Scientist: How does a small binder hold a surface made largely of leucines and alanines, which offer few side-chain hydrogen bonds, with lysines and an acidic loop at its edges? That is the problem at this site on a Brassica pectinesterase inhibitor domain-containing protein.

The target sequence is MALAISQAEKTAVFVDETAKKDPTLKASFTECHKAYLAVVADLKSANVKLKLSPDTAHYDVRASNDKIRRVAELVGTNSDTASTTLKEMTMQMEKLLDLAAGAADAVDDDDENIHRRV

The starting minibinder, 66 residues long, is SSEFRERLFKGVKDPREVRERLEAALDSRDTSPAEKRIAILAALEIAFFAGDDELIDSIRELAASR

This is the structural model for those sequences.
Amino acid sequence: MALAISQAEKTAVFVDETAKKDPTLKASFTECHKAYLAVVADLKSANVKLKLSPDTAHYDVRASNDKIRRVAELVGTNSDTASTTLKEMTMQMEKLLDLAAGAADAVDDDDENIHRRV
Amino acid sequence: SSEFRERLFKGVKDPREVRERLEAALDSRDTSPAEKRIAILAALEIAFFAGDDELIDSIRELAASR
């Protein structure tokens, strides 16, 4: 989870700096920044839960998908360089979060439900 | 757990070695279920940021077989 958290934090910084520099993007990128801060919080929570409660870790990772989809909606069809960069970073984040959700479910503590798949 | 992940993949330069180290960790009786989940995720992250889709698929198949 460490690399996923780091990538989300890097994205949050990019978004915050863009909102401060570009008045035309400020409103949308301020909301994207809030969404990415919430993603970071969810992933940090999921990272702790990987040791203790894999089912709840899975839900934290999946909850991040709604926030990721919100970012995609906020940038919409924008074609400027900053919005295009954010769309690419967000698409990569969604792919990584799907992999992380699978990994959270990969091994059960009690040998139950071994039929779950990554 | 970050110490376990760091020890497991320290110094890896060849992506194929990621899969070998993961397999050894998954097959070890000394690796807890939590450590196995951490190892799988760390291997997937390494493969993902390397852009190696074949390695990603190989890791997913390895994890599913355990």
């Amino acid at each position: 989870m460490a690399l996923a958290i780091s990538q989300a934090e890097k994205t949050a910084v990019f978004v915050d700096e863009t909102a401060k520099k570009d008045p035309t993007l400020k409103a949308s990128f301020t909301e994207c920044h809030k969404a990415y801060l919430a993603v970071v919080a969810d992933l940090k929570s999921a990272n702790v839960k990987l040791k203790l409660s894999p089912d709840t870790a899975h839900y934290d990772v999946r909850a991040s998908n709604d926030k990721i989809r919100r970012v995609a909606e906020l940038v919409g069809t924008n074609s400027d360089t900053a919005s295009t960069t954010l769309k690419e970073m967000t698409m990569q984040m969604e792919k990584l979060l799907d992999l992380a959700a699978g990994a959270a479910d990969a091994v059960d503590d009690d040998d139950e439900n071994i039929h779950r798949r990554v | 757990s970050s110490e376990f992940r760091e020890r497991l993949f320290k110094g890896v330069k060849d992506p194929r070695e990621v899969r070998e180290r993961l397999e050894a960790a998954l097959d070890s009786r000394d690796t807890s279920p939590a450590e196995k989940r951490i190892a799988i995720l760390a291997a997937l992250e390494i493969a993902f940021f390397a852009g190696d889709d074949e390695l990603i698929d190989s890791i997913r198949e390895l994890a599913a077989s355990r």

Colleague: All structures and outcomes here are computed predictions, with no binding measured in an assay. At the start, the binder's third helix makes most of the contact. Its Ile40, Leu41, Phe48 and Phe49 meet the target's mostly nonpolar helical face, while its Arg37 and Glu45 hydrogen-bond to target backbone. Each design is compared with the template, the best one so far.

Scientist: What happens with Arg66 to Gln, at the binder's C-terminus?

Colleague: The design ranks far better and becomes the template. Arg66 has no steady contact, whereas Gln66 packs against the target's Val107, which the binder's Arg37 stops packing on. A shorter, neutral side chain may settle more easily beside that nonpolar loop residue.

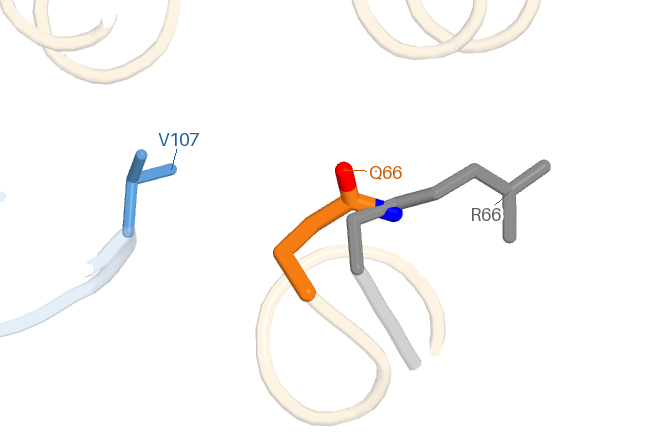
Arg66 to Gln near Val107, with the old side chain gray, the new one orange and target residues blue. Only one of the repeated predictions is pictured each time, with dashes for its possible hydrogen bonds; the description keeps to bonds found in a majority of the models.

Scientist: And Gln66 to Phe?

Colleague: That ranks far worse. Phe66 finds no stable partner, and Arg37 returns to the target's Val107. Farther away, the binder's Leu41 and Leu44 lose the target's Ala103 and Leu99, respectively. Hydrophobicity alone is evidently insufficient here, perhaps because a rigid ring cannot lie where glutamine does.

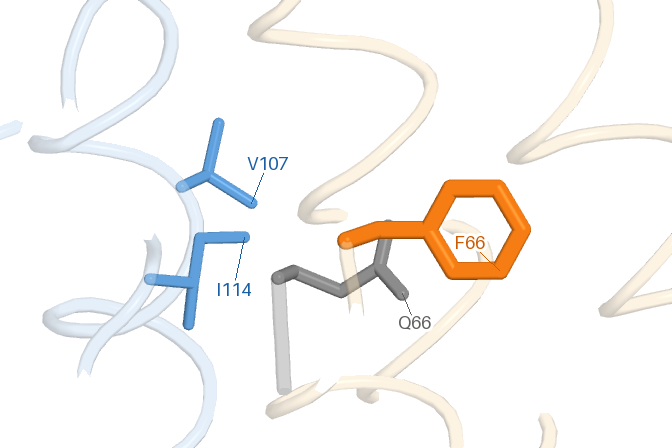
Gln66 to Phe, with the target's Val107 and Ile114.

Scientist: What about Leu41 to Ile together with Arg60 to Trp?

Colleague: The modelled interface deteriorates sharply, leaving no reliable placement for the binder. In the template, Leu41 sits against the target's Met1, Ala100 and Ala103, while Arg60, in the fourth helix, only grazes its Leu99. Isoleucine's branch near the backbone could spoil the fit, but the bulky tryptophan could also be responsible.

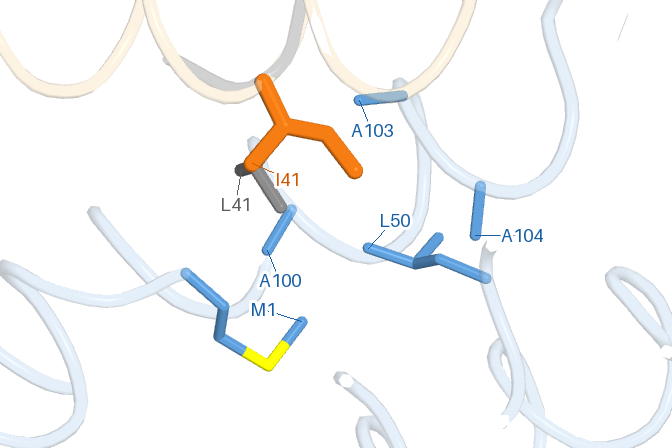
Leu41 to Ile, laid onto the template's pose, with the target's Met1, Ala100 and Ala103.

Scientist: How does Leu41 to Phe do alone?

Colleague: It ranks much lower. The ring keeps the target's Met1 and Ala100 but trades Ala103 for Leu96. The binder also loses Ala34's contact with the target's Lys51, and both Arg37's hydrogen bond and Gln66's packing at the target's Val107. I infer that the space suits leucine's shape, and a larger group shifts the binder.

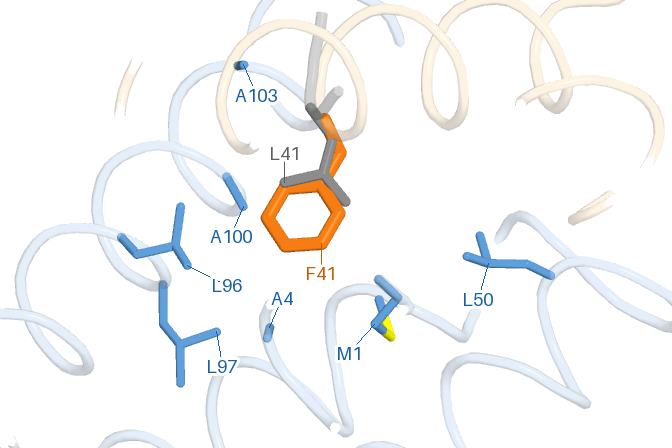
Leu41 to Phe, with the target's Met1, Leu96, Ala100 and Ala103.

Scientist: Suppose we combine Leu44 to Tyr and Phe49 to Tyr in the third helix.

Colleague: The modelled interface improves, and both mutations enter the template. Tyr44 keeps leucine's contact with the target's Leu99 and extends to Ala103. Tyr49 retains the target's Leu3 but gives up Gln7 and Leu96. The binder's Phe48 also gains the target's Leu99, and Arg37 regains Val107. Broader coverage of the nonpolar face may explain the gain, though neither tyrosine can be credited separately.

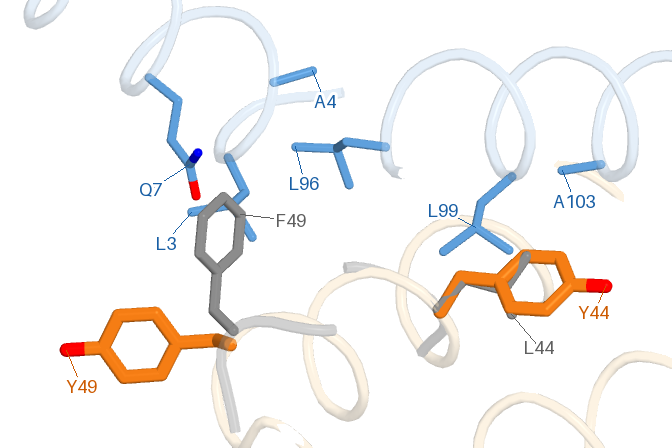
Phe49 to Tyr and Leu44 to Tyr, with the target's Leu3, Gln7, Leu96, Leu99 and Ala103.

Scientist: Take Ala34 to Leu, Ile38 to Val, Leu41 to Lys and Phe48 to Met as a group.

Colleague: They rank far worse, and the binder's position becomes uncertain. In the template, Ala34 touches the target's Lys51, Ile38 brushes Leu50, and Phe48 spans Gln92, Lys95, Leu96 and Leu99. Putting a charge into Leu41's nonpolar seat is a plausible cost, as is losing the ring at 48, but their effects are entangled.

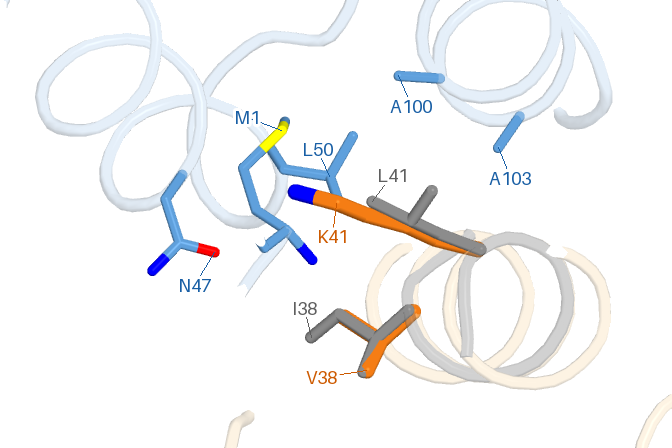
Leu41 to Lys and Ile38 to Val, laid onto the template's pose, with the target's Met1, Leu50, Ala100 and Ala103.

Scientist: What does Ile40 to Val do?

Colleague: It ranks lower. Val40 keeps isoleucine's contact with the target's Ala103 and adds Ala106, while the binder's Arg37 gains a hydrogen bond to the backbone of the target's Lys51. Those added contacts don't explain the decline.

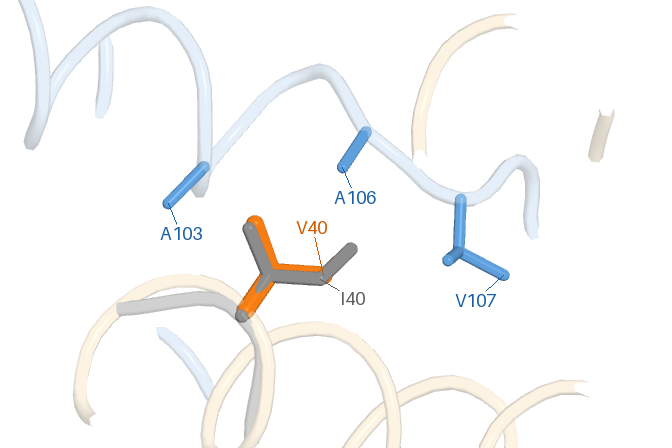
Ile40 to Val, with the target's Ala103, Ala106 and Val107.

Scientist: And Thr31 to Leu, in the loop before the third helix?

Colleague: This design ranks worse than the template. Neither side chain touches the target consistently, so the contacts offer no reason. Threonine might help shape the binder's own loop, but that is conjecture.

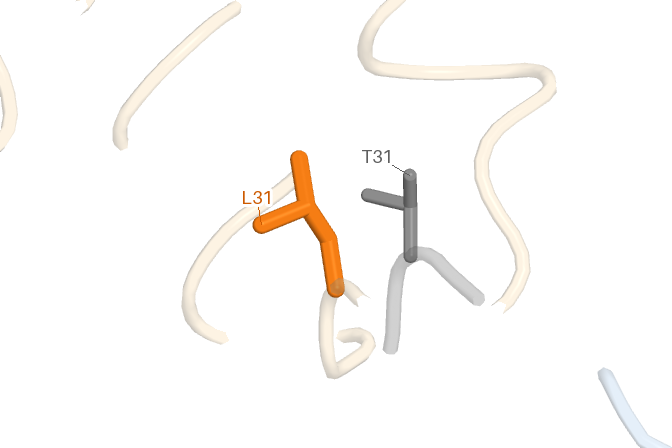
Thr31 to Leu, with no target residue close enough to be drawn.

Scientist: How about Pro33 to Ser, at the start of that helix?

Colleague: The modelled interface deteriorates. Like proline, serine packs against the target's Asp109, and it adds a hydrogen bond to the backbone of Asp110. The binder's Ser1 also picks up packing and a hydrogen bond with the target's Lys51. Exposed hydrogen bonds compete with water, so they may not repay the loss of proline's nonpolar surface.

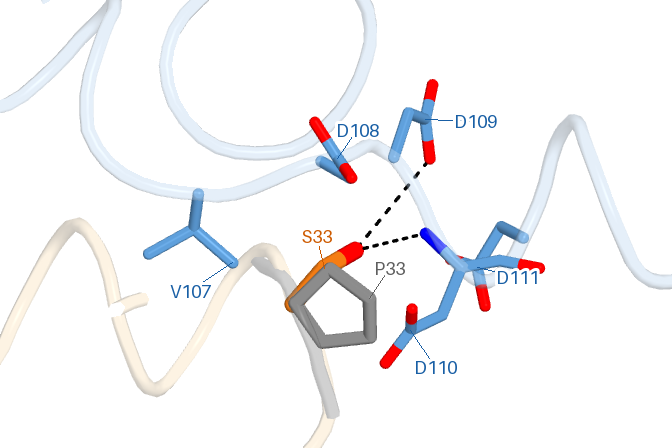
Pro33 to Ser, with the target's Asp109 and Asp110.

Scientist: What comes of Ser32 to Arg, Pro33 to Asn, Leu41 to Val and Phe48 to Asn?

Colleague: The design ranks far lower, with no dependable docking arrangement. Ser32 has no steady contact to lose, but Pro33, Leu41 and Phe48 all pack against the target in the template. Valine shortens the reach at 41, and asparagine puts a small polar group where a ring covers the target's Leu96 and Leu99. Several of these mutations could contribute.

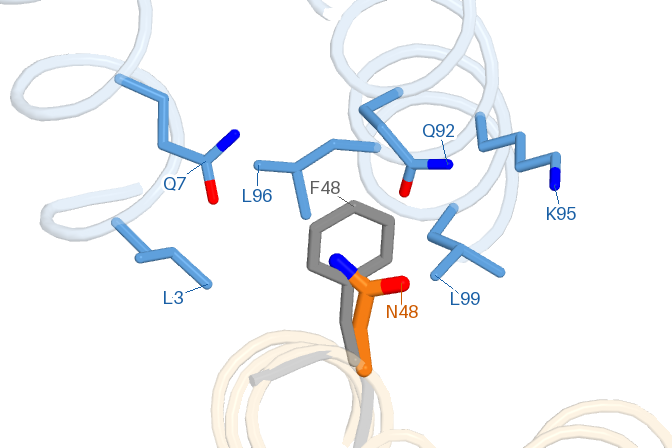
Phe48 to Asn, laid onto the template's pose, with the target's Gln92, Lys95, Leu96 and Leu99.

Scientist: What if we reverse the earlier mutation, with Gln66 to Arg?

Colleague: It ranks worse. Position 66 loses its packing on the target's Val107, and the binder's Glu45 loses its hydrogen bond to the backbone of the target's Ala4. So glutamine is preferred with the tyrosines present too, consistent with the Val107 contact being useful.

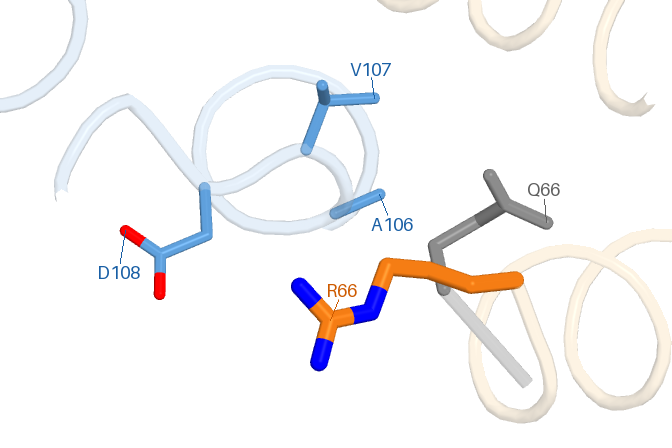
Gln66 to Arg, with the target's Ala106, Val107 and Asp108.

Scientist: Consider Val12 to Ala, Thr31 to Leu, Pro33 to Ser and Arg60 to Lys together.

Colleague: That combination ranks lower. Positions 12 and 31 still have no steady target contact, and Lys60 skims the target's Leu99 as arginine does. Ser33 exchanges proline's packing on the target's Asp109 for a hydrogen bond to the backbone of Asp108. The mutations at 31 and 33 each rank lower alone, and the other two don't rescue them.

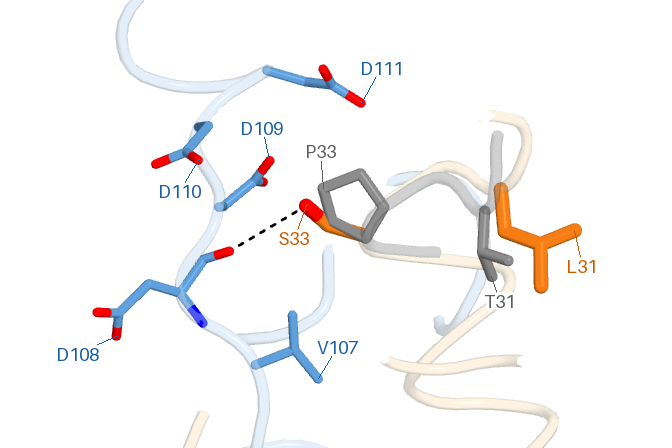
Pro33 to Ser and Thr31 to Leu, with the target's Asp108 and Asp109.

Scientist: And Ile40 to Thr, Leu41 to Phe, Tyr44 to Phe and Phe48 to Arg?

Colleague: The modelled interface deteriorates greatly, and no pose emerges with confidence. In the template, these residues form a stripe along the third helix, covering the target from Gln92 to Ala103. Threonine adds polarity, arginine brings positive charge near the target's Lys95, and Phe41 is already costly alone. We can't tell whether Tyr44's hydroxyl matters.

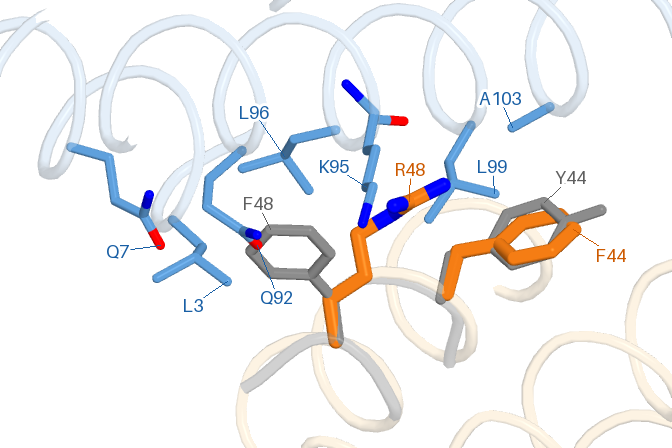
Phe48 to Arg and Tyr44 to Phe, laid onto the template's pose, with the target's Lys95, Leu96, Leu99 and Ala103.

Scientist: What about Ser2 to Asp, Pro33 to Leu, Ile40 to Val and Tyr49 to Ala?

Colleague: The design ranks higher, and all four mutations carry into the template. Leu33 keeps the target's Asp109 and adds Val107, while Val40 again touches Ala103 and Ala106. Ala49 has only a faint contact with the target's Leu3, and position 2 still has no steady partner.

The binder's Arg37 rearranges, giving up packing on the target's Pro54 and Val107 and a salt bridge with Asp109. It gains hydrogen bonds to the backbone of Pro54 and Ala104, plus packing on Asp105. Leucine's nonpolar reach and this rearrangement may help, but no mutation is isolated, and Val40 alone ranks lower.

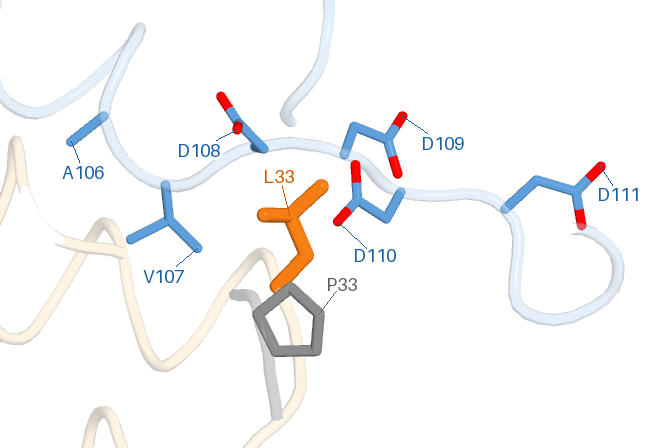
Pro33 to Leu, with the target's Val107 and Asp109.

Scientist: How does Tyr44 to Val fare?

Colleague: It ranks far worse. Valine still touches the target's Leu99 but no longer reaches Ala103. The binder's Lys36 loses the target's Val107, and Arg37 shifts its packing from Ala104 and Asp105 back to Pro54 and Val107. This suggests that a large side chain bridging Leu99 and Ala103 helps seat the helix.

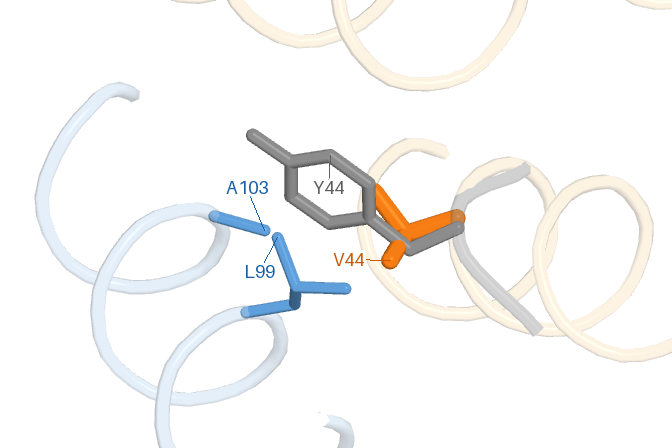
Tyr44 to Val, with the target's Leu99 and Ala103.

Scientist: What happens with Arg5 to Met, Ile38 to Arg, Glu45 to Met and Ala49 to Pro?

Colleague: The design ranks much lower and has no trustworthy pose. In the template, the binder's Arg5 lightly touches the target's Met1 and Ala2, Ile38 grazes Leu50 and Lys51, and Ala49 brushes Leu3. Glu45 hydrogen-bonds to the backbone of the target's Met1, Leu3 and Ala4, which methionine cannot replicate. Proline may also distort the third helix, so the cause remains unresolved.

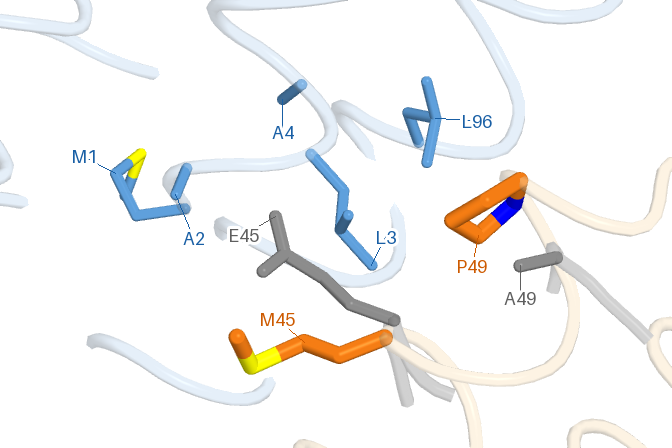
Glu45 to Met and Ala49 to Pro, with the target's Met1, Ala2, Leu3 and Ala4.

Scientist: Which design is best overall?

Colleague: The one carrying Asp2, Leu33, Val40, Tyr44, Ala49 and Gln66. It ranks far better than the start, and its interface is predicted with confidence.

Its sequence is SDEFRERLFKGVKDPREVRERLEAALDSRDTSLAEKRIAVLAAYEIAFAAGDDELIDSIRELAASQ

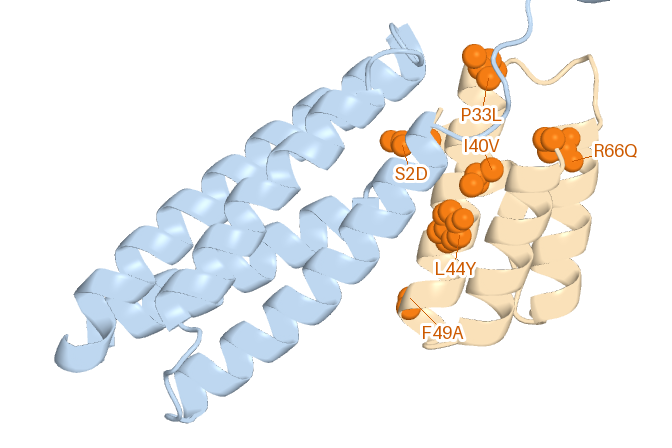
The final complex, with the target pale blue, the binder pale orange and side chains that differ from the start as orange spheres.

Scientist: So what does this target want from a binder?

Colleague: The predictions favor a nonpolar helical stripe of well-matched shapes: leucine at 41 against the target's Met1, Ala100 and Ala103, a large ring at 44 across Leu99 and Ala103, and Phe48 over Leu96 and Leu99. Position 49 can do without a ring in the final combination. Beside the target's Val107, they favor glutamine at 66 and, as part of that combination, leucine at 33.

The best model is also anchored by polar side chains, with Glu45 bonding to the target's N-terminal backbone, Arg37 to backbone at Pro54 and from Ala104 to Val107, and Asp53 forming a salt bridge with the target's Lys95. No single mutation tests those anchors or Phe48.

The predictions argue against phenylalanine at 41 or 66, arginine at 66, valine at 44, serine at 33 and leucine at 31. Less directly, they discourage charged or polar groups within the stripe, and they give no reason to prefer a design merely because it adds contacts.